# Fitting a minibinder to the helical face of GrpE

The target, the GrpE protein of Pseudomonadota, presents a helical surface rich in leucine and alanine and bordered by charged residues. A binder has to cover this oily strip with side chains of suitable shape while accommodating the charges at its edges.

Target sequence: MQNARRRAEDEIAKARKFALESFAESLLPVLDSLEAGLAIQSATPEQIREGAEATLRQLRSALERNKVLEINPTAGAKFDPHHHQAISMVPANQEANTVVTVLQKGYSIAERVLRPALVTVAAPK

Starting minibinder, 66 residues: MSLEEFLKSPEGASAYFLILWLDKLIEDPSEENLRRFAEKLKEAIERVGEFDDPEEYKKFIESLVS

Every structure here is computed, and every effect comes from comparing modelled interfaces rather than from measurement. Each variant is built on and judged against the reference, the best design so far.

## L34S + V48I

With L34S + V48I, predicted binding suffers badly. In the reference, both positions lie in binder helix 3: Leu34 packs against target Leu34, Gly37 and Leu38, and Val48 against target Leu20, Glu21 and Ala24. Serine removes nonpolar surface, while isoleucine adds a carbon that may crowd its neighbors. The variant cannot be placed reliably, and either change could be responsible.

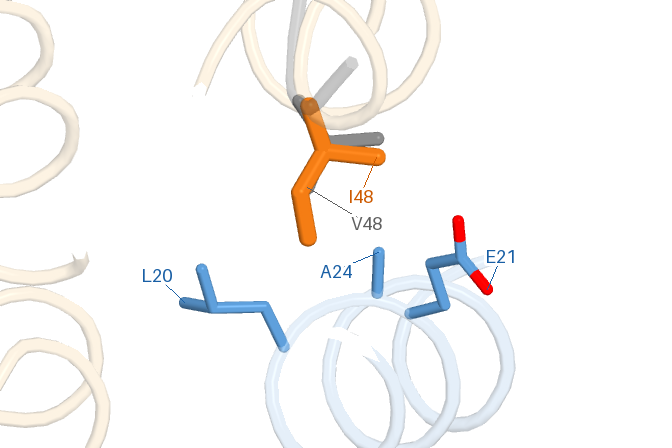
V48I beside target Leu20, Glu21 and Ala24, with the old side chain gray, the new one orange and target residues blue. In every panel, a dashed line is a polar contact in that particular model; the text goes by what most predictions agree on, which may be fewer bonds.

## Y16F + F51R

The predicted outcome for Y16F + F51R, compared with the reference, is a loss. Binder Tyr16 only grazes target Arg115, and loop residue Phe51 forms a backbone hydrogen bond with target Lys17. Arginine could keep that bond, but it brings positive charge near the lysine. Without a dependable pose, repulsion remains a guess.

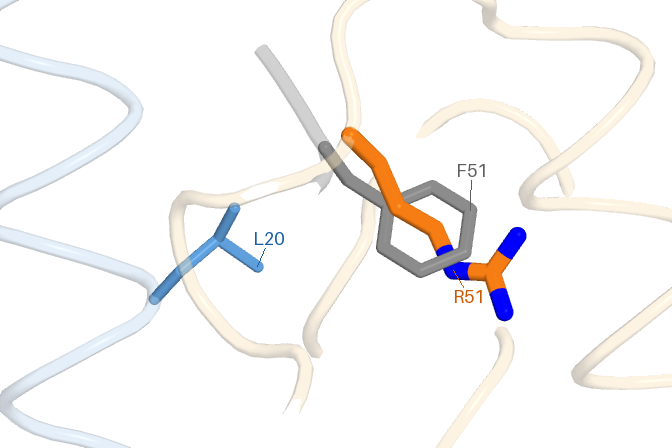
F51R near target Leu20.

## F6W + L41F

The modelled grip of the F6W + L41F variant loosens. Binder Phe6, in helix 1, has no lasting target contact, whereas Leu41 nestles among target Leu27, Val30, Leu31 and Leu34. A rigid ring may fit that cluster poorly, though the larger tryptophan could also contribute. The variant's position on the target is uncertain.

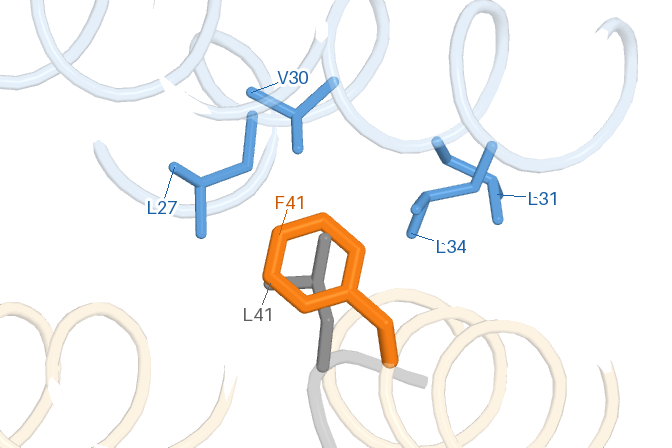
L41F among target Leu27, Val30, Leu31 and Leu34.

## Y16F + Y57A

Under Y16F + Y57A, predicted affinity goes down. Binder Tyr57, in helix 4, covers target Leu20 and Phe23, which alanine is probably too short to do. No trustworthy pose emerges, and the hydroxyl removed at binder position 16 may also matter.

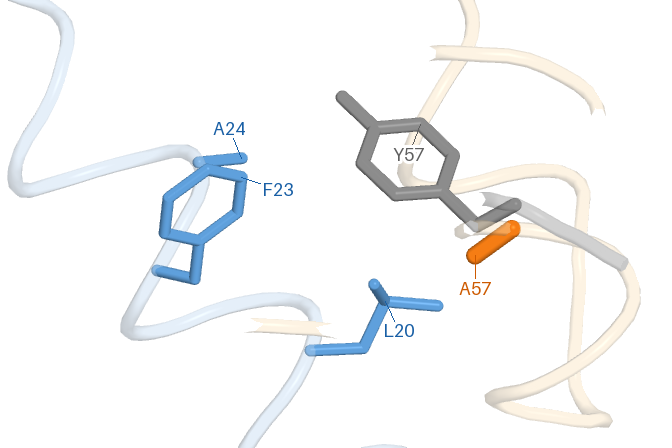
Y57A, with the variant laid onto the reference pose, near target Leu20, Phe23 and Ala24.

## A38L

When A38L is introduced into the reference, computed binding declines. Binder Ala38, in helix 3, rests against target Leu34, and the leucine version finds no convincing placement. The likely lesson is that the helices approach closely here, so extra hydrophobic bulk gets in the way.

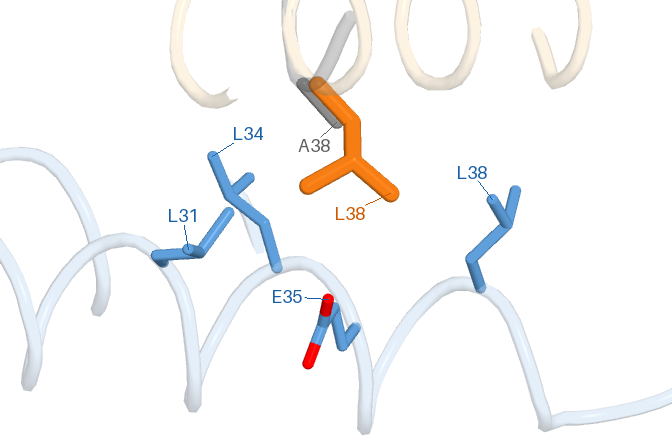
A38L beside target Leu31, Leu34, Glu35 and Leu38.

## Y16F + L34I

As for Y16F + L34I, predicted binding suffers. Isoleucine matches leucine in size but branches nearer the backbone, which may spoil the fit to target Leu34, Gly37 and Leu38. The pose is unresolved. Both replacements of binder Leu34 occur in weaker variants, but so does every use of Y16F, and none is tested alone.

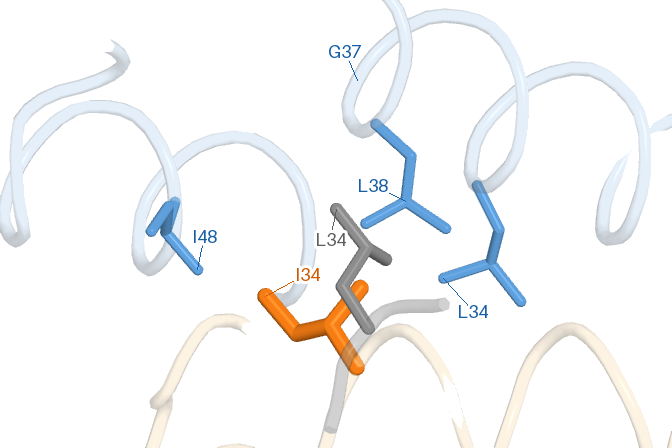
L34I beside target Leu34, Gly37, Leu38 and Ile48.

## I26A

The computed outcome for I26A is a wash. Binder Ile26, in helix 2, lies against target Arg49, Ala52, Glu53 and Leu56, while alanine merely brushes Leu56. The binder shifts, bringing its Leu3, Pro10 and Leu18 onto target Leu114, Arg16 and Phe23, respectively, and giving up other packing. These exchanges may offset the missing bulk. The reference keeps isoleucine.

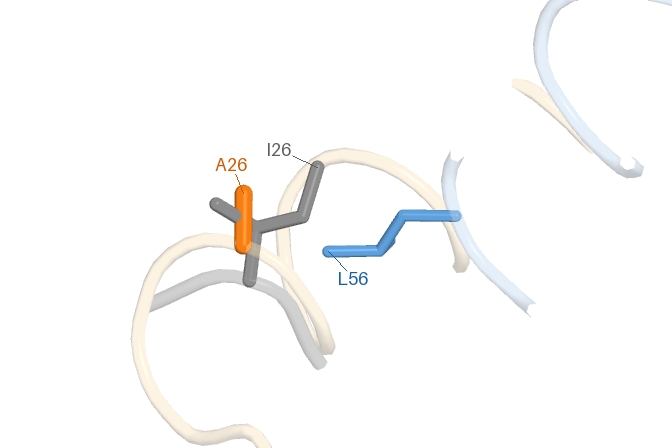
I26A near target Leu56, with the old binder laid onto the new pose.

## K8N + L25P

The predicted grip of the K8N + L25P variant loosens. Binder Lys8 has no consistent target partner, but Leu25 packs on target Ala52. Proline lacks the backbone NH that a helix needs and could distort the end of helix 2. The model yields no firm pose to check this against.

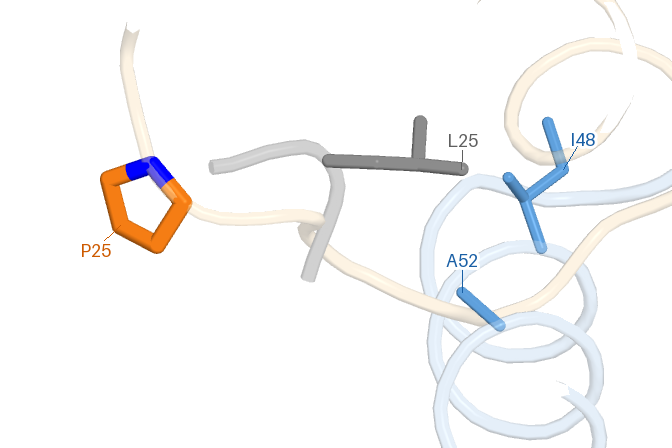
L25P, with the variant laid onto the reference pose, near target Ile48 and Ala52.

## S14I

Under S14I, predicted affinity goes up sharply. Binder Ser14, in helix 2, touches target Phe23, and isoleucine reaches both Phe23 and Leu20. Replacing a small polar group with a branched hydrocarbon plausibly buries this oily patch more completely.

The pose also moves. Binder Met1 gains a backbone hydrogen bond with target Arg112, and binder Leu3 and Leu18 meet target Leu114 and Leu63, respectively. Binder Ala15 leaves target Leu63, and binder Leu22 leaves target Thr55 and Leu56. This variant becomes the reference.

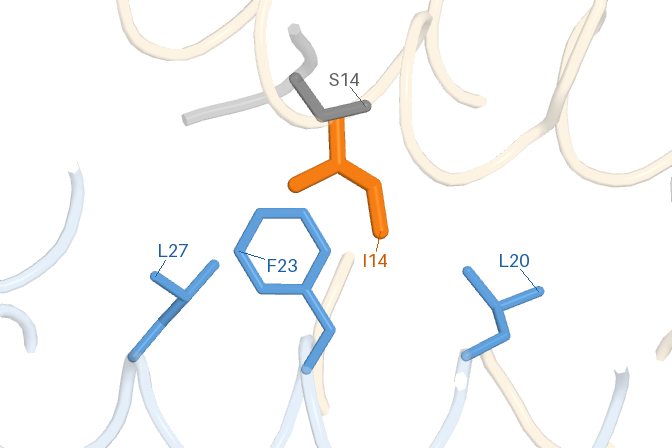
S14I beside target Leu20, Phe23 and Leu27.

## P10A + L25K

When P10A + L25K is introduced, modelled binding declines steeply. In the reference, binder Pro10 opens helix 2 and packs on target Leu20, while binder Leu25 just reaches target Leu56. Alanine gives up the proline ring, and lysine puts a charge near nonpolar surface. Either could hurt, and the complex is too uncertain to tell which.

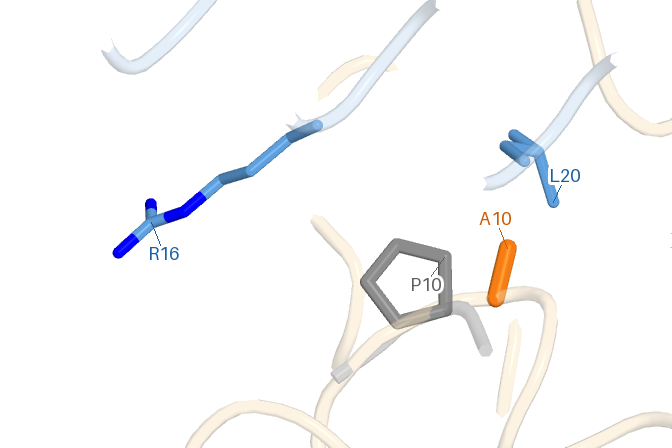
P10A near target Arg16 and Leu20.

## E11R + I45R

With E11R + I45R, predicted binding suffers severely. Binder Glu11 forms a salt bridge with target Arg16 and lies against Leu20 and Phe23. Binder Ile45, in helix 3, sits among target Ala24, Leu27, Leu28 and Leu31. The changes would set like charges together at one site and bury a charge at the other, both plausible reasons why no credible pose remains.

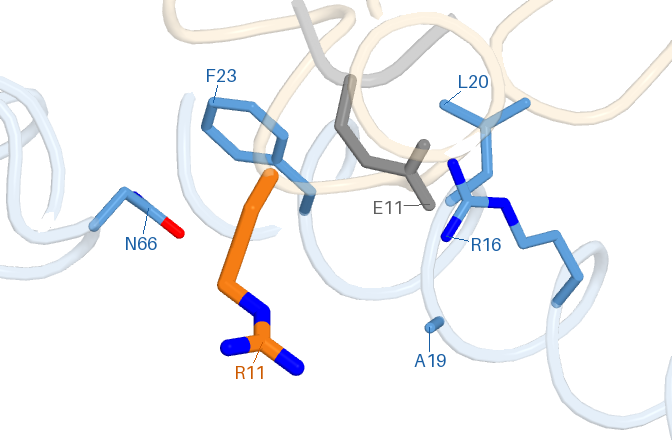
E11R, with the variant laid onto the reference pose, near target Arg16, Ala19, Leu20, Phe23 and Asn66.

## D23N

The predicted outcome for D23N is neither a gain nor a loss. Binder Asp23, in helix 2, forms a salt bridge with target Arg115, whereas neutral asparagine only skims target Leu56 and Tyr107. Among other exchanges, binder Leu22 regains target Thr55 and Leu56, while binder Met1 loses its hydrogen bond. The salt bridge appears dispensable, but with no net benefit the reference keeps aspartate.

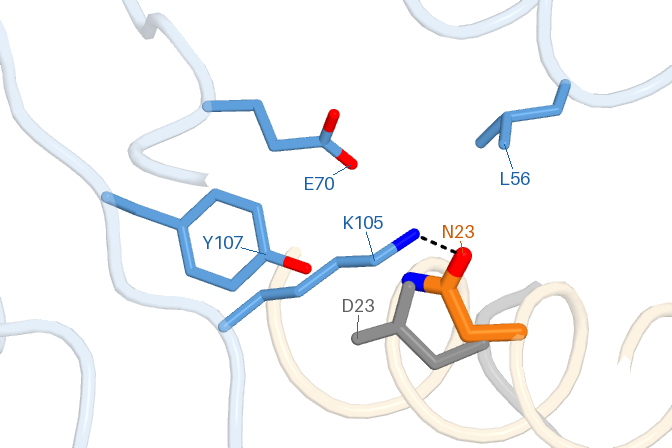
D23N near target Leu56, Glu70, Lys105 and Tyr107, with the old binder laid onto the new pose.

## L25F

The modelled grip of the L25F variant loosens greatly. Binder Leu25 has only glancing contact with target Leu56, yet phenylalanine leaves the complex without a well-defined arrangement. That contact does not explain so large an effect. Since proline and lysine here also occur in weaker variants, leucine's shape may help support the binder's fold or its seating on the target.

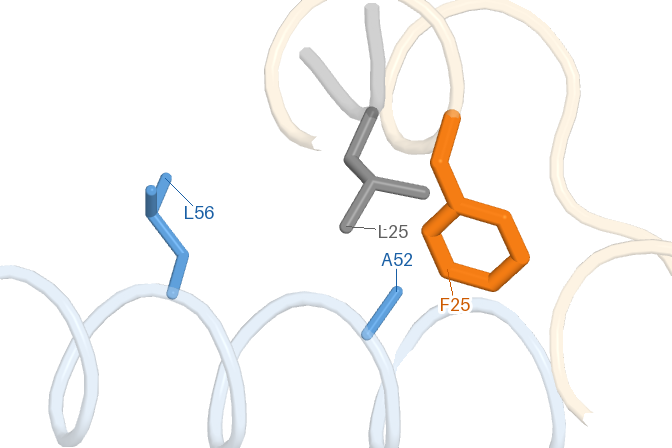
L25F near target Ala52 and Leu56.

## L18A + I19L

Under L18A + I19L, predicted affinity goes up. Binder Leu18, in helix 2, packs on target Phe23, Leu27, Leu59 and Leu63, while alanine hardly reaches Leu59. Next door, binder Ile19 contacts target Tyr107, and its replacement, leucine, packs on Leu59 instead.

The binder resettles, with its Ile14 gaining target Ala24 and Leu27 and its Leu22 gaining target Ala52. Losses include the hydrogen bond from binder Met1 and the salt bridge from binder Asp23. Trimming position 18 may let the helix seat better, but neither change can be credited alone. Both pass into the new reference.

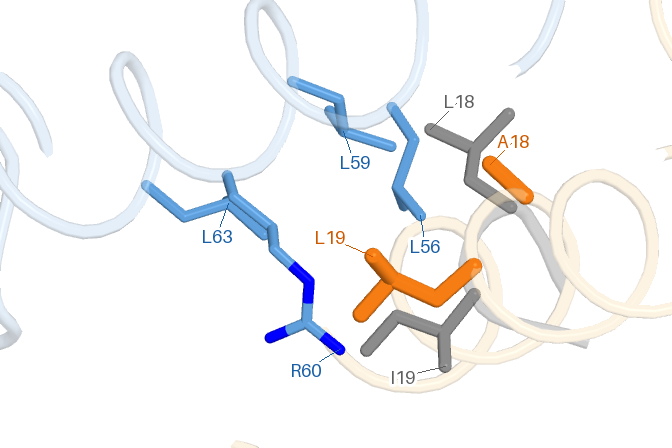
L18A + I19L near target Leu56, Leu59, Arg60 and Leu63, with the old binder laid onto the new pose.

## P29V + G49W

When P29V + G49W is introduced, predicted binding declines markedly. Binder Pro29, in the loop after helix 2, fits against target Pro45, Ile48 and Arg49. Binder Gly49 ends helix 3, in faint contact with target Lys17 and Glu21. Proline and glycine often shape turns, so either replacement could disturb the backbone, and tryptophan also needs far more room. The variant has no reliable pose.

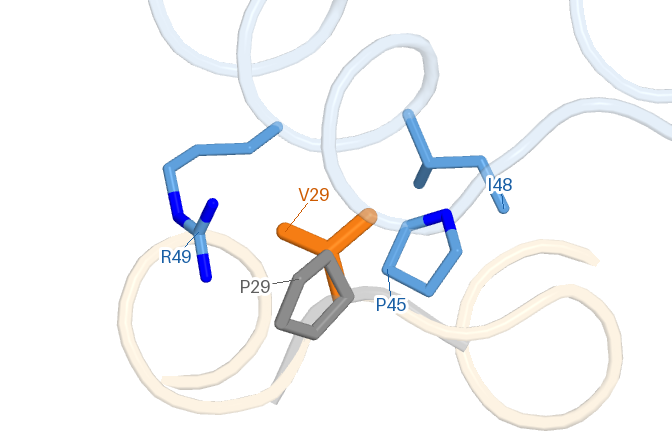
P29V, with the variant laid onto the reference pose, near target Pro45, Ile48 and Arg49.

## E11A

As for E11A, predicted binding suffers. Alanine keeps the contact with target Phe23 but loses the packing on Leu20 and the salt bridge with Arg16. Together with the arginine variant, this suggests that binder position 11 benefits from glutamate's combination of reach and negative charge. The reference keeps Glu11.

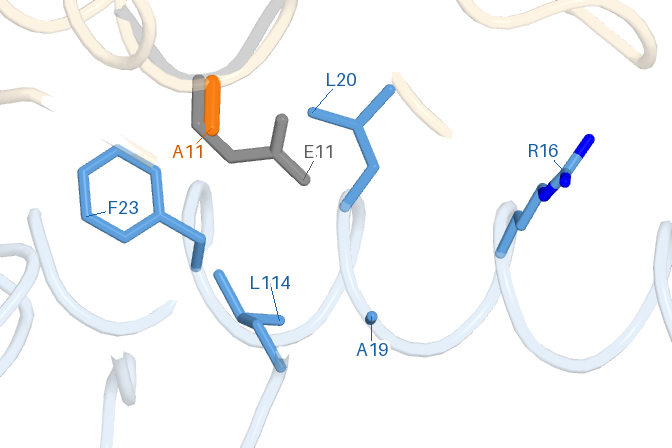
E11A near target Arg16, Ala19, Leu20, Phe23 and Leu114.

## What GrpE asks of a binder

The best design carries S14I + L18A + I19L. It is predicted to bind far better than the start, with a confidently modelled interface.

Final sequence: MSLEEFLKSPEGAIAYFALLWLDKLIEDPSEENLRRFAEKLKEAIERVGEFDDPEEYKKFIESLVS

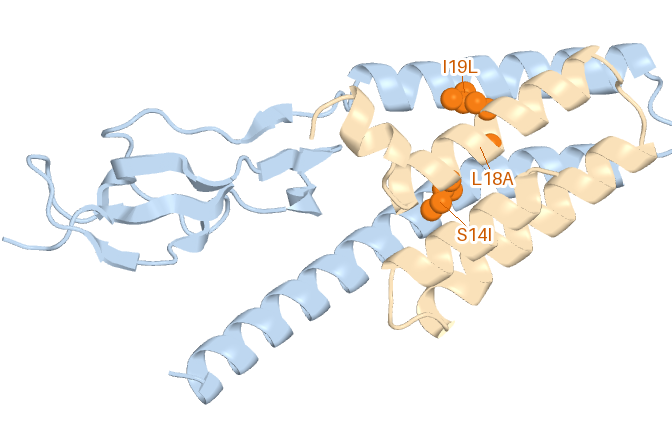
The whole final complex, with the target pale blue, the binder pale orange and side chains that differ from the start shown as orange spheres.

The predictions favor closely fitted aliphatic side chains on binder helices 2 and 3. The clearest preference is for isoleucine over serine at binder position 14, facing target Phe23, Ala24 and Leu27. The binder's Ala18 and Leu19 are favored as a pair, and its Leu22 covers target Ala52, Thr55, Leu56 and Leu59. On helix 3, binder Leu34, Leu41, Ile45 and Val48 follow the strip from target Leu38 back to Leu20, although the case for each rests on paired changes. The same caution applies to keeping binder Pro10, Pro29, Gly49 and Tyr57.

At the edge, the predictions favor an acidic binder residue at position 11, opposite target Arg16. The final model also pairs binder Glu5 with target Arg115 and binder Asp52 with target Lys17, though neither is tested. Binder positions 23 and 26 tolerated asparagine and alanine, respectively, in earlier references.

The predictions argue against enlarging binder Ala38 or putting an aromatic ring in place of Leu25, and, less directly, against adding charge to the oily strip or proline within a helix. They favor hydrophobic bulk only where there appears to be room for it.